User: The target is a bacterial protein from the Qin prophage: MDQVVIFKQIFDKVRNDLNYQWFYSELKRHNVSHYIYYLATENVHIVLKNDNTVLLKGLKNIVSVKFSKDRHLIETTSNKLKSREITFQEYRRNLAKAGVFSVGYKYPRTKKILLYL

The starting antibody Fv, numbered sequentially along each chain, is: VH: QVQLQETGGGLVQPGGSMKISCVTSGFTFSKYYMSWVRQSPGKGLEWVAEILIKKREYTTYYAPSVKGRFTVSRDDSQNMVYLQMNNLRAEDTGIYYCAQIKPKTSSMDYWGQGTTVTVSS VL: DIVLTQTPLTLPVSPGQRATISCRASQSVTFGGTSWLNWYQQKPGQPPKLLVHAGSKLQSGVPARFSGSGSGTDFTLTIHPVEPEDFATYYCQQTMDLPFTFGGGTKLEIK

Computed backbone of the complex, before any changes:
Amino acid sequence: MDQVVIFKQIFDKVRNDLNYQWFYSELKRHNVSHYIYYLATENVHIVLKNDNTVLLKGLKNIVSVKFSKDRHLIETTSNKLKSREITFQEYRRNLAKAGVFSVGYKYPRTKKILLYL
Amino acid sequence: QVQLQETGGGLVQPGGSMKISCVTSGFTFSKYYMSWVRQSPGKGLEWVAEILIKKREYTTYYAPSVKGRFTVSRDDSQNMVYLQMNNLRAEDTGIYYCAQIKPKTSSMDYWGQGTTVTVSS
Amino acid sequence: DIVLTQTPLTLPVSPGQRATISCRASQSVTFGGTSWLNWYQQKPGQPPKLLVHAGSKLQSGVPARFSGSGSGTDFTLTIHPVEPEDFATYYCQQTMDLPFTFGGGTKLEIK
Repeated sequence: MDQVVIFKQIFDKVRNDLNYQWFYSELKRHNVSHYIYYLATENVHIVLKNDNTVLLKGLKNIVSVKFSKDRHLIETTSNKLKSREITFQEYRRNLAKAGVFSVGYKYPRTKKILLYL
Repeated sequence: QVQLQETGGGLVQPGGSMKISCVTSGFTFSKYYMSWVRQSPGKGLEWVAEILIKKREYTTYYAPSVKGRFTVSRDDSQNMVYLQMNNLRAEDTGIYYCAQIKPKTSSMDYWGQGTTVTVSS
Repeated sequence: DIVLTQTPLTLPVSPGQRATISCRASQSVTFGGTSWLNWYQQKPGQPPKLLVHAGSKLQSGVPARFSGSGSGTDFTLTIHPVEPEDFATYYCQQTMDLPFTFGGGTKLEIK
């Protein structure tokens, strides 16, 4: 099975059902080191443990990222996504308004990333 | 005064089907998610299904144990929630509660009295 | 699935004393500055009743002798002082991830 197709299915599913426990276990099972989701383009760069990369290309619905750092808006919109009050696209637009260029999963040494994809 | 009341429970054979209902009053039904939770001596409390509001396109969610067999629906004009249960199994036996879910908190603020579903040969 | 483990299973206390009930999650239920963890009380023959949401926020109409605390994976429901009407079973619930799950319950009994 095409690795691009596999990862596209995993990322599409978590955006729909918000099952992040399953999502992170799938990333581990497929030897993902980290990924970066770019809000403006919806591109996802996936880096595997062997340093190979996979690119999931986003859709043509481009948004601009404001020059801002609105931590309160980031927290508020993240909670609304968790509570399913907003869609993923609304969440993406709000993060861009708050000045977020990208979100990702990395090996943090001191803090976990609070933002989910 | 918030009120929820389940009806439609009873005895059903394995492989059978049953539809249970929940009538609500005393709150703006269309603004709240609605959920079904069941309780049995062997499994305790188990979240079964949830249905969102019109703004969220009435999106539904199901526990893995019931997905594909159960269908949750709602009628905002009648303040009703339904659970269609197909291909019932012995492990589906329990008391079925409907619950009002406040979206912001994801808490089950009010529960009905429950209706008993018994799946037995 | 996020597993919630409650301890103790049975908690004998005398009226007027403090009861402390623990709920441990198999993974964090804190996200966005909010704990997605609720507490319910259930008396025999009755449905569960919400006591605490968001880990520590008391539901309207619930007596101040109930309090919730904790974050991440470790949460506590405290009842002080215990009143005769508080003898019941208490459940925690997480709404962090689907499927939403409940703890196995803690039965508060008269000592």

Advisor: All structures here are computer models, and every effect on binding is predicted from them rather than measured.

User: What does light-chain G32S do?

Advisor: It is predicted to be harmless, ranking about level with the start, which remains the template. In CDR-L1, G32 hydrogen-bonds to target N79 through its backbone, and serine keeps that bond without adding a contact.

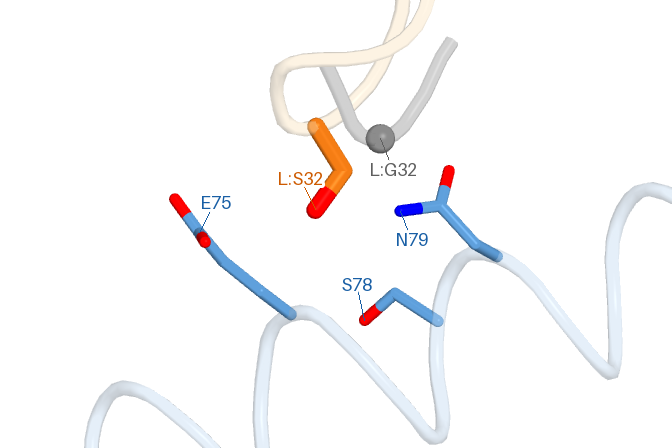
Light-chain G32S near target E75, S78 and N79, with old side chains gray, new ones orange and target residues blue. Here and below, any dashes link polar atoms that lie close in one sampled model; only those that persist from model to model count as bonds in the text.

User: And light-chain S28I/F31D?

Advisor: This candidate ranks better and becomes the template. In CDR-L1, F31 lies against target S78, K82 and Y116, whereas D31 forms a salt bridge with target K112. Heavy-chain K67 also gains one with target D17. Position 28 has no lasting contact before or after, so an acid suiting this lysine-bearing patch is the likelier explanation, though neither swap is tested alone.

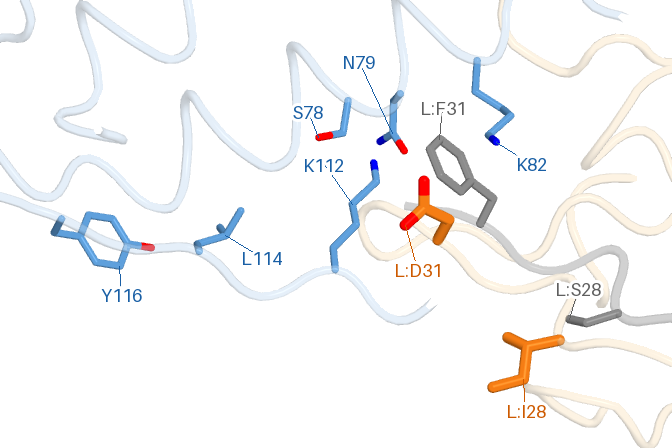
Light-chain S28I/F31D with target S78, K82, K112 and Y116.

User: What about light-chain D97R?

Advisor: It is predicted to be very harmful, and no reliable binding arrangement emerges. D97 in CDR-L3 rests against target Y20, hydrogen-bonds to Q21 and forms a salt bridge with K82. Arginine probably turns that last attraction into repulsion.

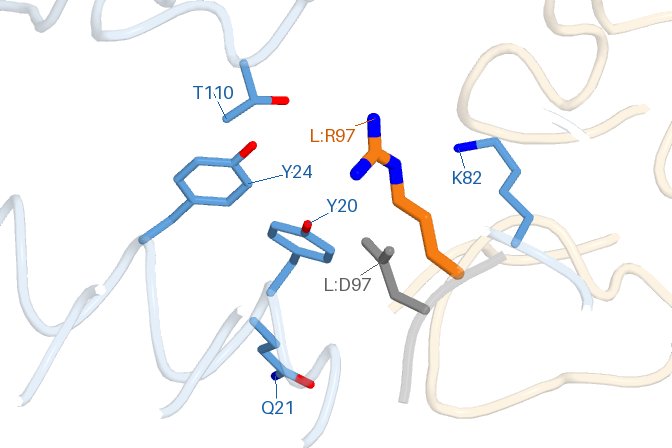
Light-chain D97R with target Y20, Q21 and K82.

User: How does heavy-chain S106R with light-chain F100V fare?

Advisor: The modelled interface deteriorates sharply. Heavy-chain S106 in CDR-H3 hydrogen-bonds to target R84; arginine instead leans on S83 and brings positive charge close to R84. In CDR-L3, valine loses the contact F100 makes with R84, and the salt bridge from heavy-chain E50 to R84 also disappears. Either swap could be responsible, as both disturb that arginine's surroundings.

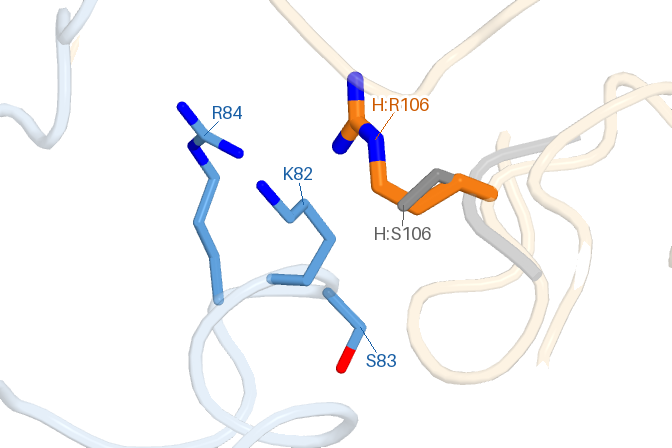
Heavy-chain S106R with target K82, S83 and R84.

User: What if light-chain F100 changes alone, as F100M?

Advisor: Predicted affinity is higher, so this is the new template. Methionine only grazes target R84, but nearby light-chain L98 gains a backbone-to-backbone hydrogen bond with target L18. A flexible side chain may let CDR-L3 settle more favorably than the ring does. The explanation is uncertain, since other contacts vanish, including the heavy-chain K67 salt bridge and the light-chain G32 bond to target N79.

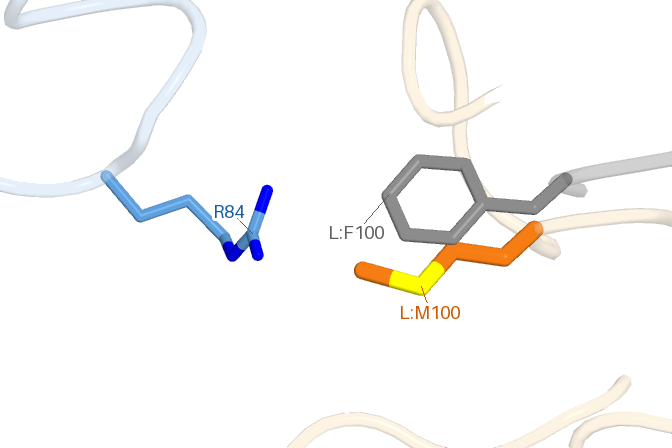
Light-chain F100M beside target R84.

User: What does light-chain G32S do on this template?

Advisor: Now it is predicted to be helpful, and it is carried forward. G32 here only brushes target E75 and N79, while serine's side chain sits against E75. The intervening swaps may have repositioned the loop, which would explain why a swap that is neutral at the start helps here.

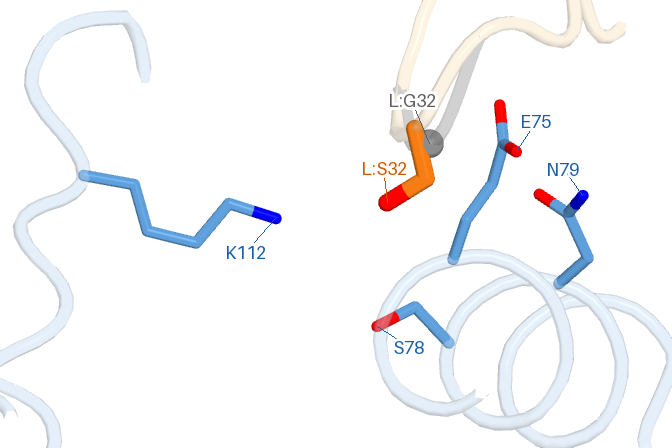
Light-chain G32S with target E75, S78, N79 and K112.

User: And heavy-chain R56Y?

Advisor: It ranks far worse, with no dependable placement on the target. R56 in CDR-H2 hydrogen-bonds to the backbone of target R84. Arginine is a long, flexible donor, and a stiff tyrosine probably cannot reach the same spot.

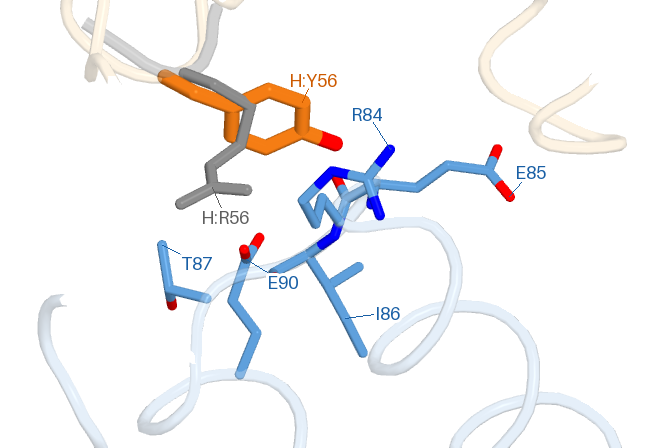
Heavy-chain R56Y laid onto the template's pose, with target R84, E85, I86 and T87.

User: What comes of heavy-chain Y33N/L52H?

Advisor: Predicted affinity is much lower, and the docking becomes uncertain. Y33 in CDR-H1 lies against target R84 and hydrogen-bonds to the backbone of S83, R84 and E85, while L52 in CDR-H2 has only a glancing contact with R84. Asparagine lacks tyrosine's reach and broad face, making it the likelier cause, but the pair does not separate the effects.

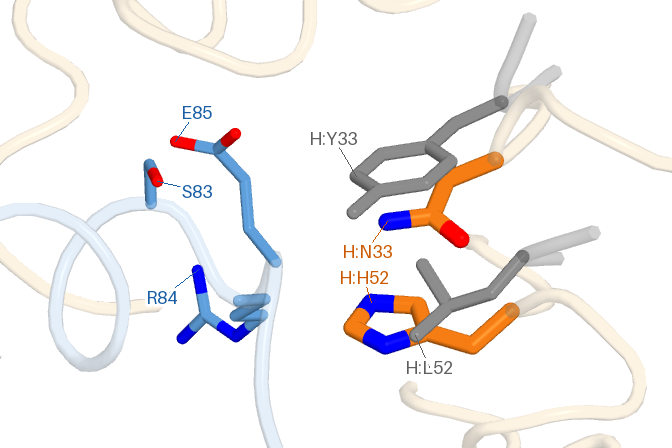
Heavy-chain Y33N/L52H with target S83, R84 and E85.

User: How about heavy-chain E50K/R56K?

Advisor: This candidate also ranks far worse and has no trustworthy bound structure. E50 in CDR-H2 forms a salt bridge with target R84, which lysine would be expected to repel. At position 56, lysine keeps the charge but lacks the guanidinium group that bonds to the R84 backbone. Both changes may contribute.

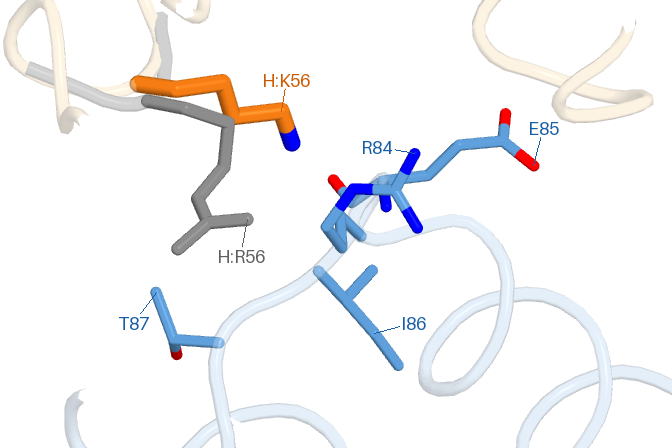
Heavy-chain R56K laid onto the template's pose, with target R84, E85, I86 and T87.

User: What happens with heavy-chain S106G?

Advisor: The modelled interface deteriorates greatly. In this template S106 only skims target K82, S83 and R84, and glycine has no consistent contact. Heavy-chain Y33 loses its bond to target S83, and light-chain L98 loses its bond to target L18. Serine's light contacts hardly explain so large a drop; glycine may loosen CDR-H3 and unsettle its neighbors.

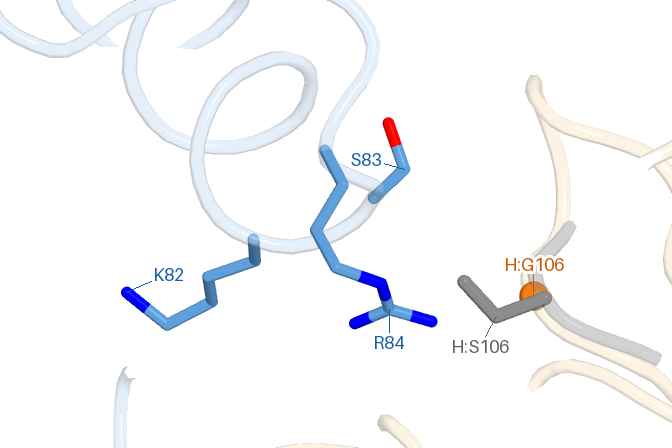
Heavy-chain S106G with target K82, S83 and R84.

User: And light-chain I28H?

Advisor: It is predicted to be harmless but no improvement, so the template keeps I28. Neither side chain stays in contact with the target, which suggests a tolerant position.

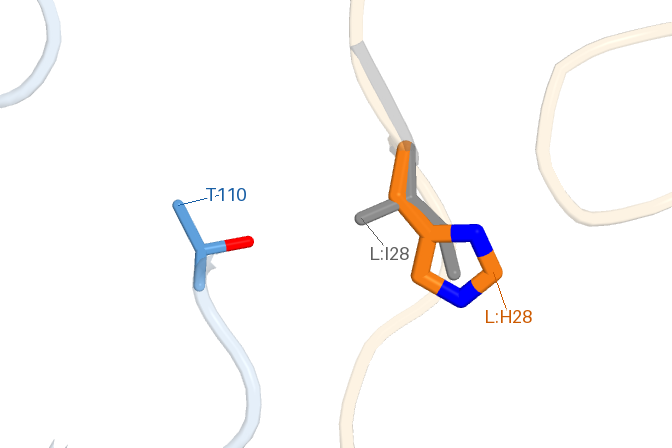
Light-chain I28H near target T110.

User: What about heavy-chain P103R with light-chain L98V?

Advisor: Together they are predicted to be very harmful, leaving the binding arrangement unresolved. Heavy-chain P103 in CDR-H3 lightly meets target S83 and E85. Light-chain L98 both nestles against target L18 and bonds to its backbone. Arginine could reshape CDR-H3, and the shorter, branched valine could spoil the fit with L18, but their shares are unknown.

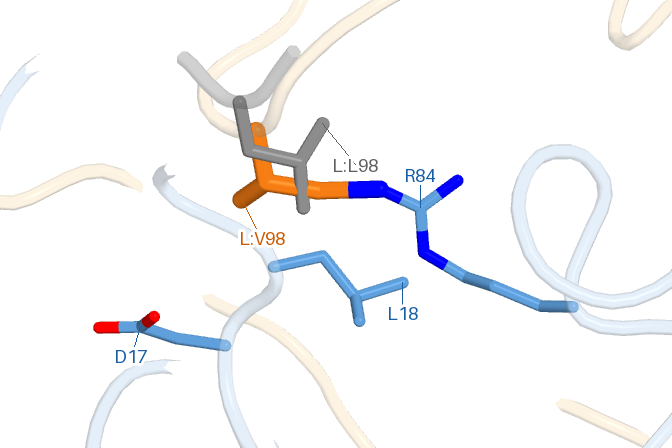
Light-chain L98V with target D17, L18 and R84.

User: And heavy-chain R56N with light-chain M96F?

Advisor: Predicted affinity falls steeply, and no convincing complex forms in the model. Asparagine is probably too short to replace the bond from heavy-chain R56 to the target R84 backbone. Light-chain M96 in CDR-L3 lies along target K82 and hydrogen-bonds to it through its backbone, a fit that a rigid ring might disrupt. Neither swap can be blamed alone.

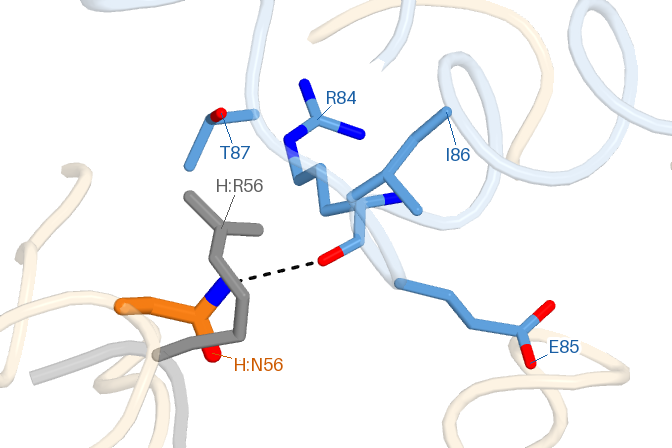
Heavy-chain R56N with target R84, E85, I86 and T87.

User: How does heavy-chain S106Y do?

Advisor: It ranks far worse. Where serine makes only faint contact, tyrosine presses against target S83 and R84 and hydrogen-bonds to R84, but heavy-chain Y61 loses its contact with R84. Added contacts need not mean a better fit. With the glycine and arginine candidates, this suggests a site that suits a small side chain, tolerating neither bulk nor extra flexibility.

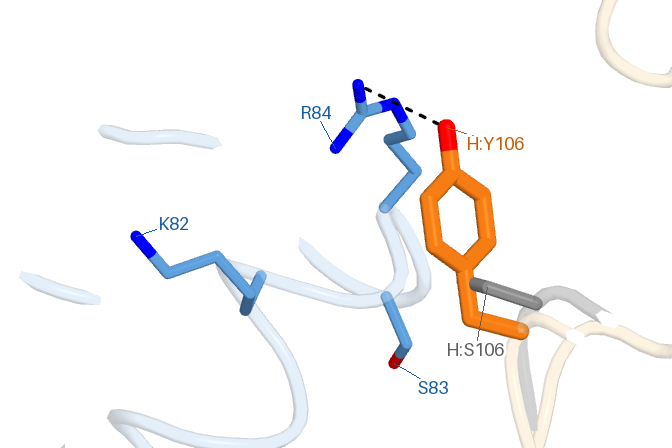
Heavy-chain S106Y with target K82, S83 and R84.

User: And heavy-chain P103V?

Advisor: It ranks worse, though less severely. Valine makes firmer contact with target E85 than proline does, but the bonds from heavy-chain Y33 to target S83 and from light-chain M96 to target K82 are lost. Proline may hold CDR-H3 in a shape that supports them.

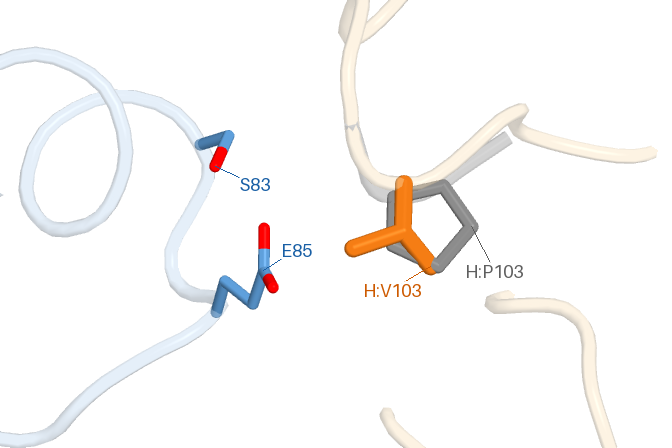
Heavy-chain P103V with target S83 and E85.

User: Which design is best overall?

Advisor: The template carrying light-chain S28I/F31D/G32S/F100M, with its heavy chain unchanged. It ranks far better than the start, and its interface is predicted with confidence.

Its sequence is: VH: QVQLQETGGGLVQPGGSMKISCVTSGFTFSKYYMSWVRQSPGKGLEWVAEILIKKREYTTYYAPSVKGRFTVSRDDSQNMVYLQMNNLRAEDTGIYYCAQIKPKTSSMDYWGQGTTVTVSS VL: DIVLTQTPLTLPVSPGQRATISCRASQIVTDSGTSWLNWYQQKPGQPPKLLVHAGSKLQSGVPARFSGSGSGTDFTLTIHPVEPEDFATYYCQQTMDLPMTFGGGTKLEIK

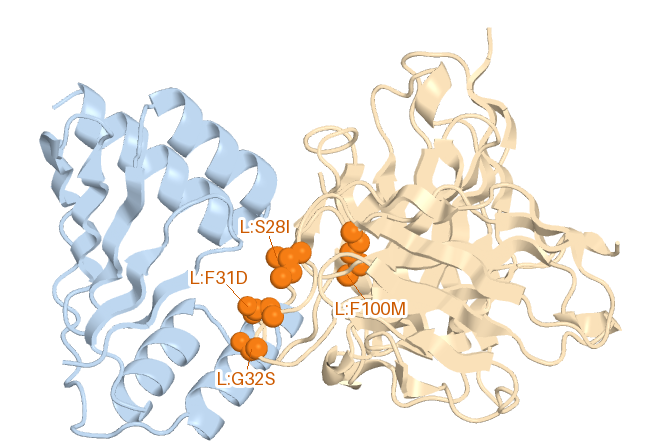
The final complex, with the target pale blue, the binder pale orange and side chains that differ from the start as orange spheres.

User: What does this target want from a binder?

Advisor: The predictions favor a close fit around target R84 and its loop. On the heavy chain, that means an acid at 50 for the salt bridge, tyrosine at 33 and arginine at 56 for backbone hydrogen bonds, and aromatic Y61 alongside. Small S106 and rigid P103 appear to support this arrangement.

On the light chain, they favor acids at 97 and 31, facing target K82 and K112. M96 and W36 supply nonpolar surface against K82, and L98 fits against target L18. Methionine is preferred to phenylalanine at 100, and serine at 32 helps beside target E75 once the other swaps are present. Position 28 accepts isoleucine or histidine.

The predictions argue against positive charge facing target K82 or the R84 side chain, bulk or glycine at heavy-chain 106, and trading established backbone hydrogen bonds for extra surface contact.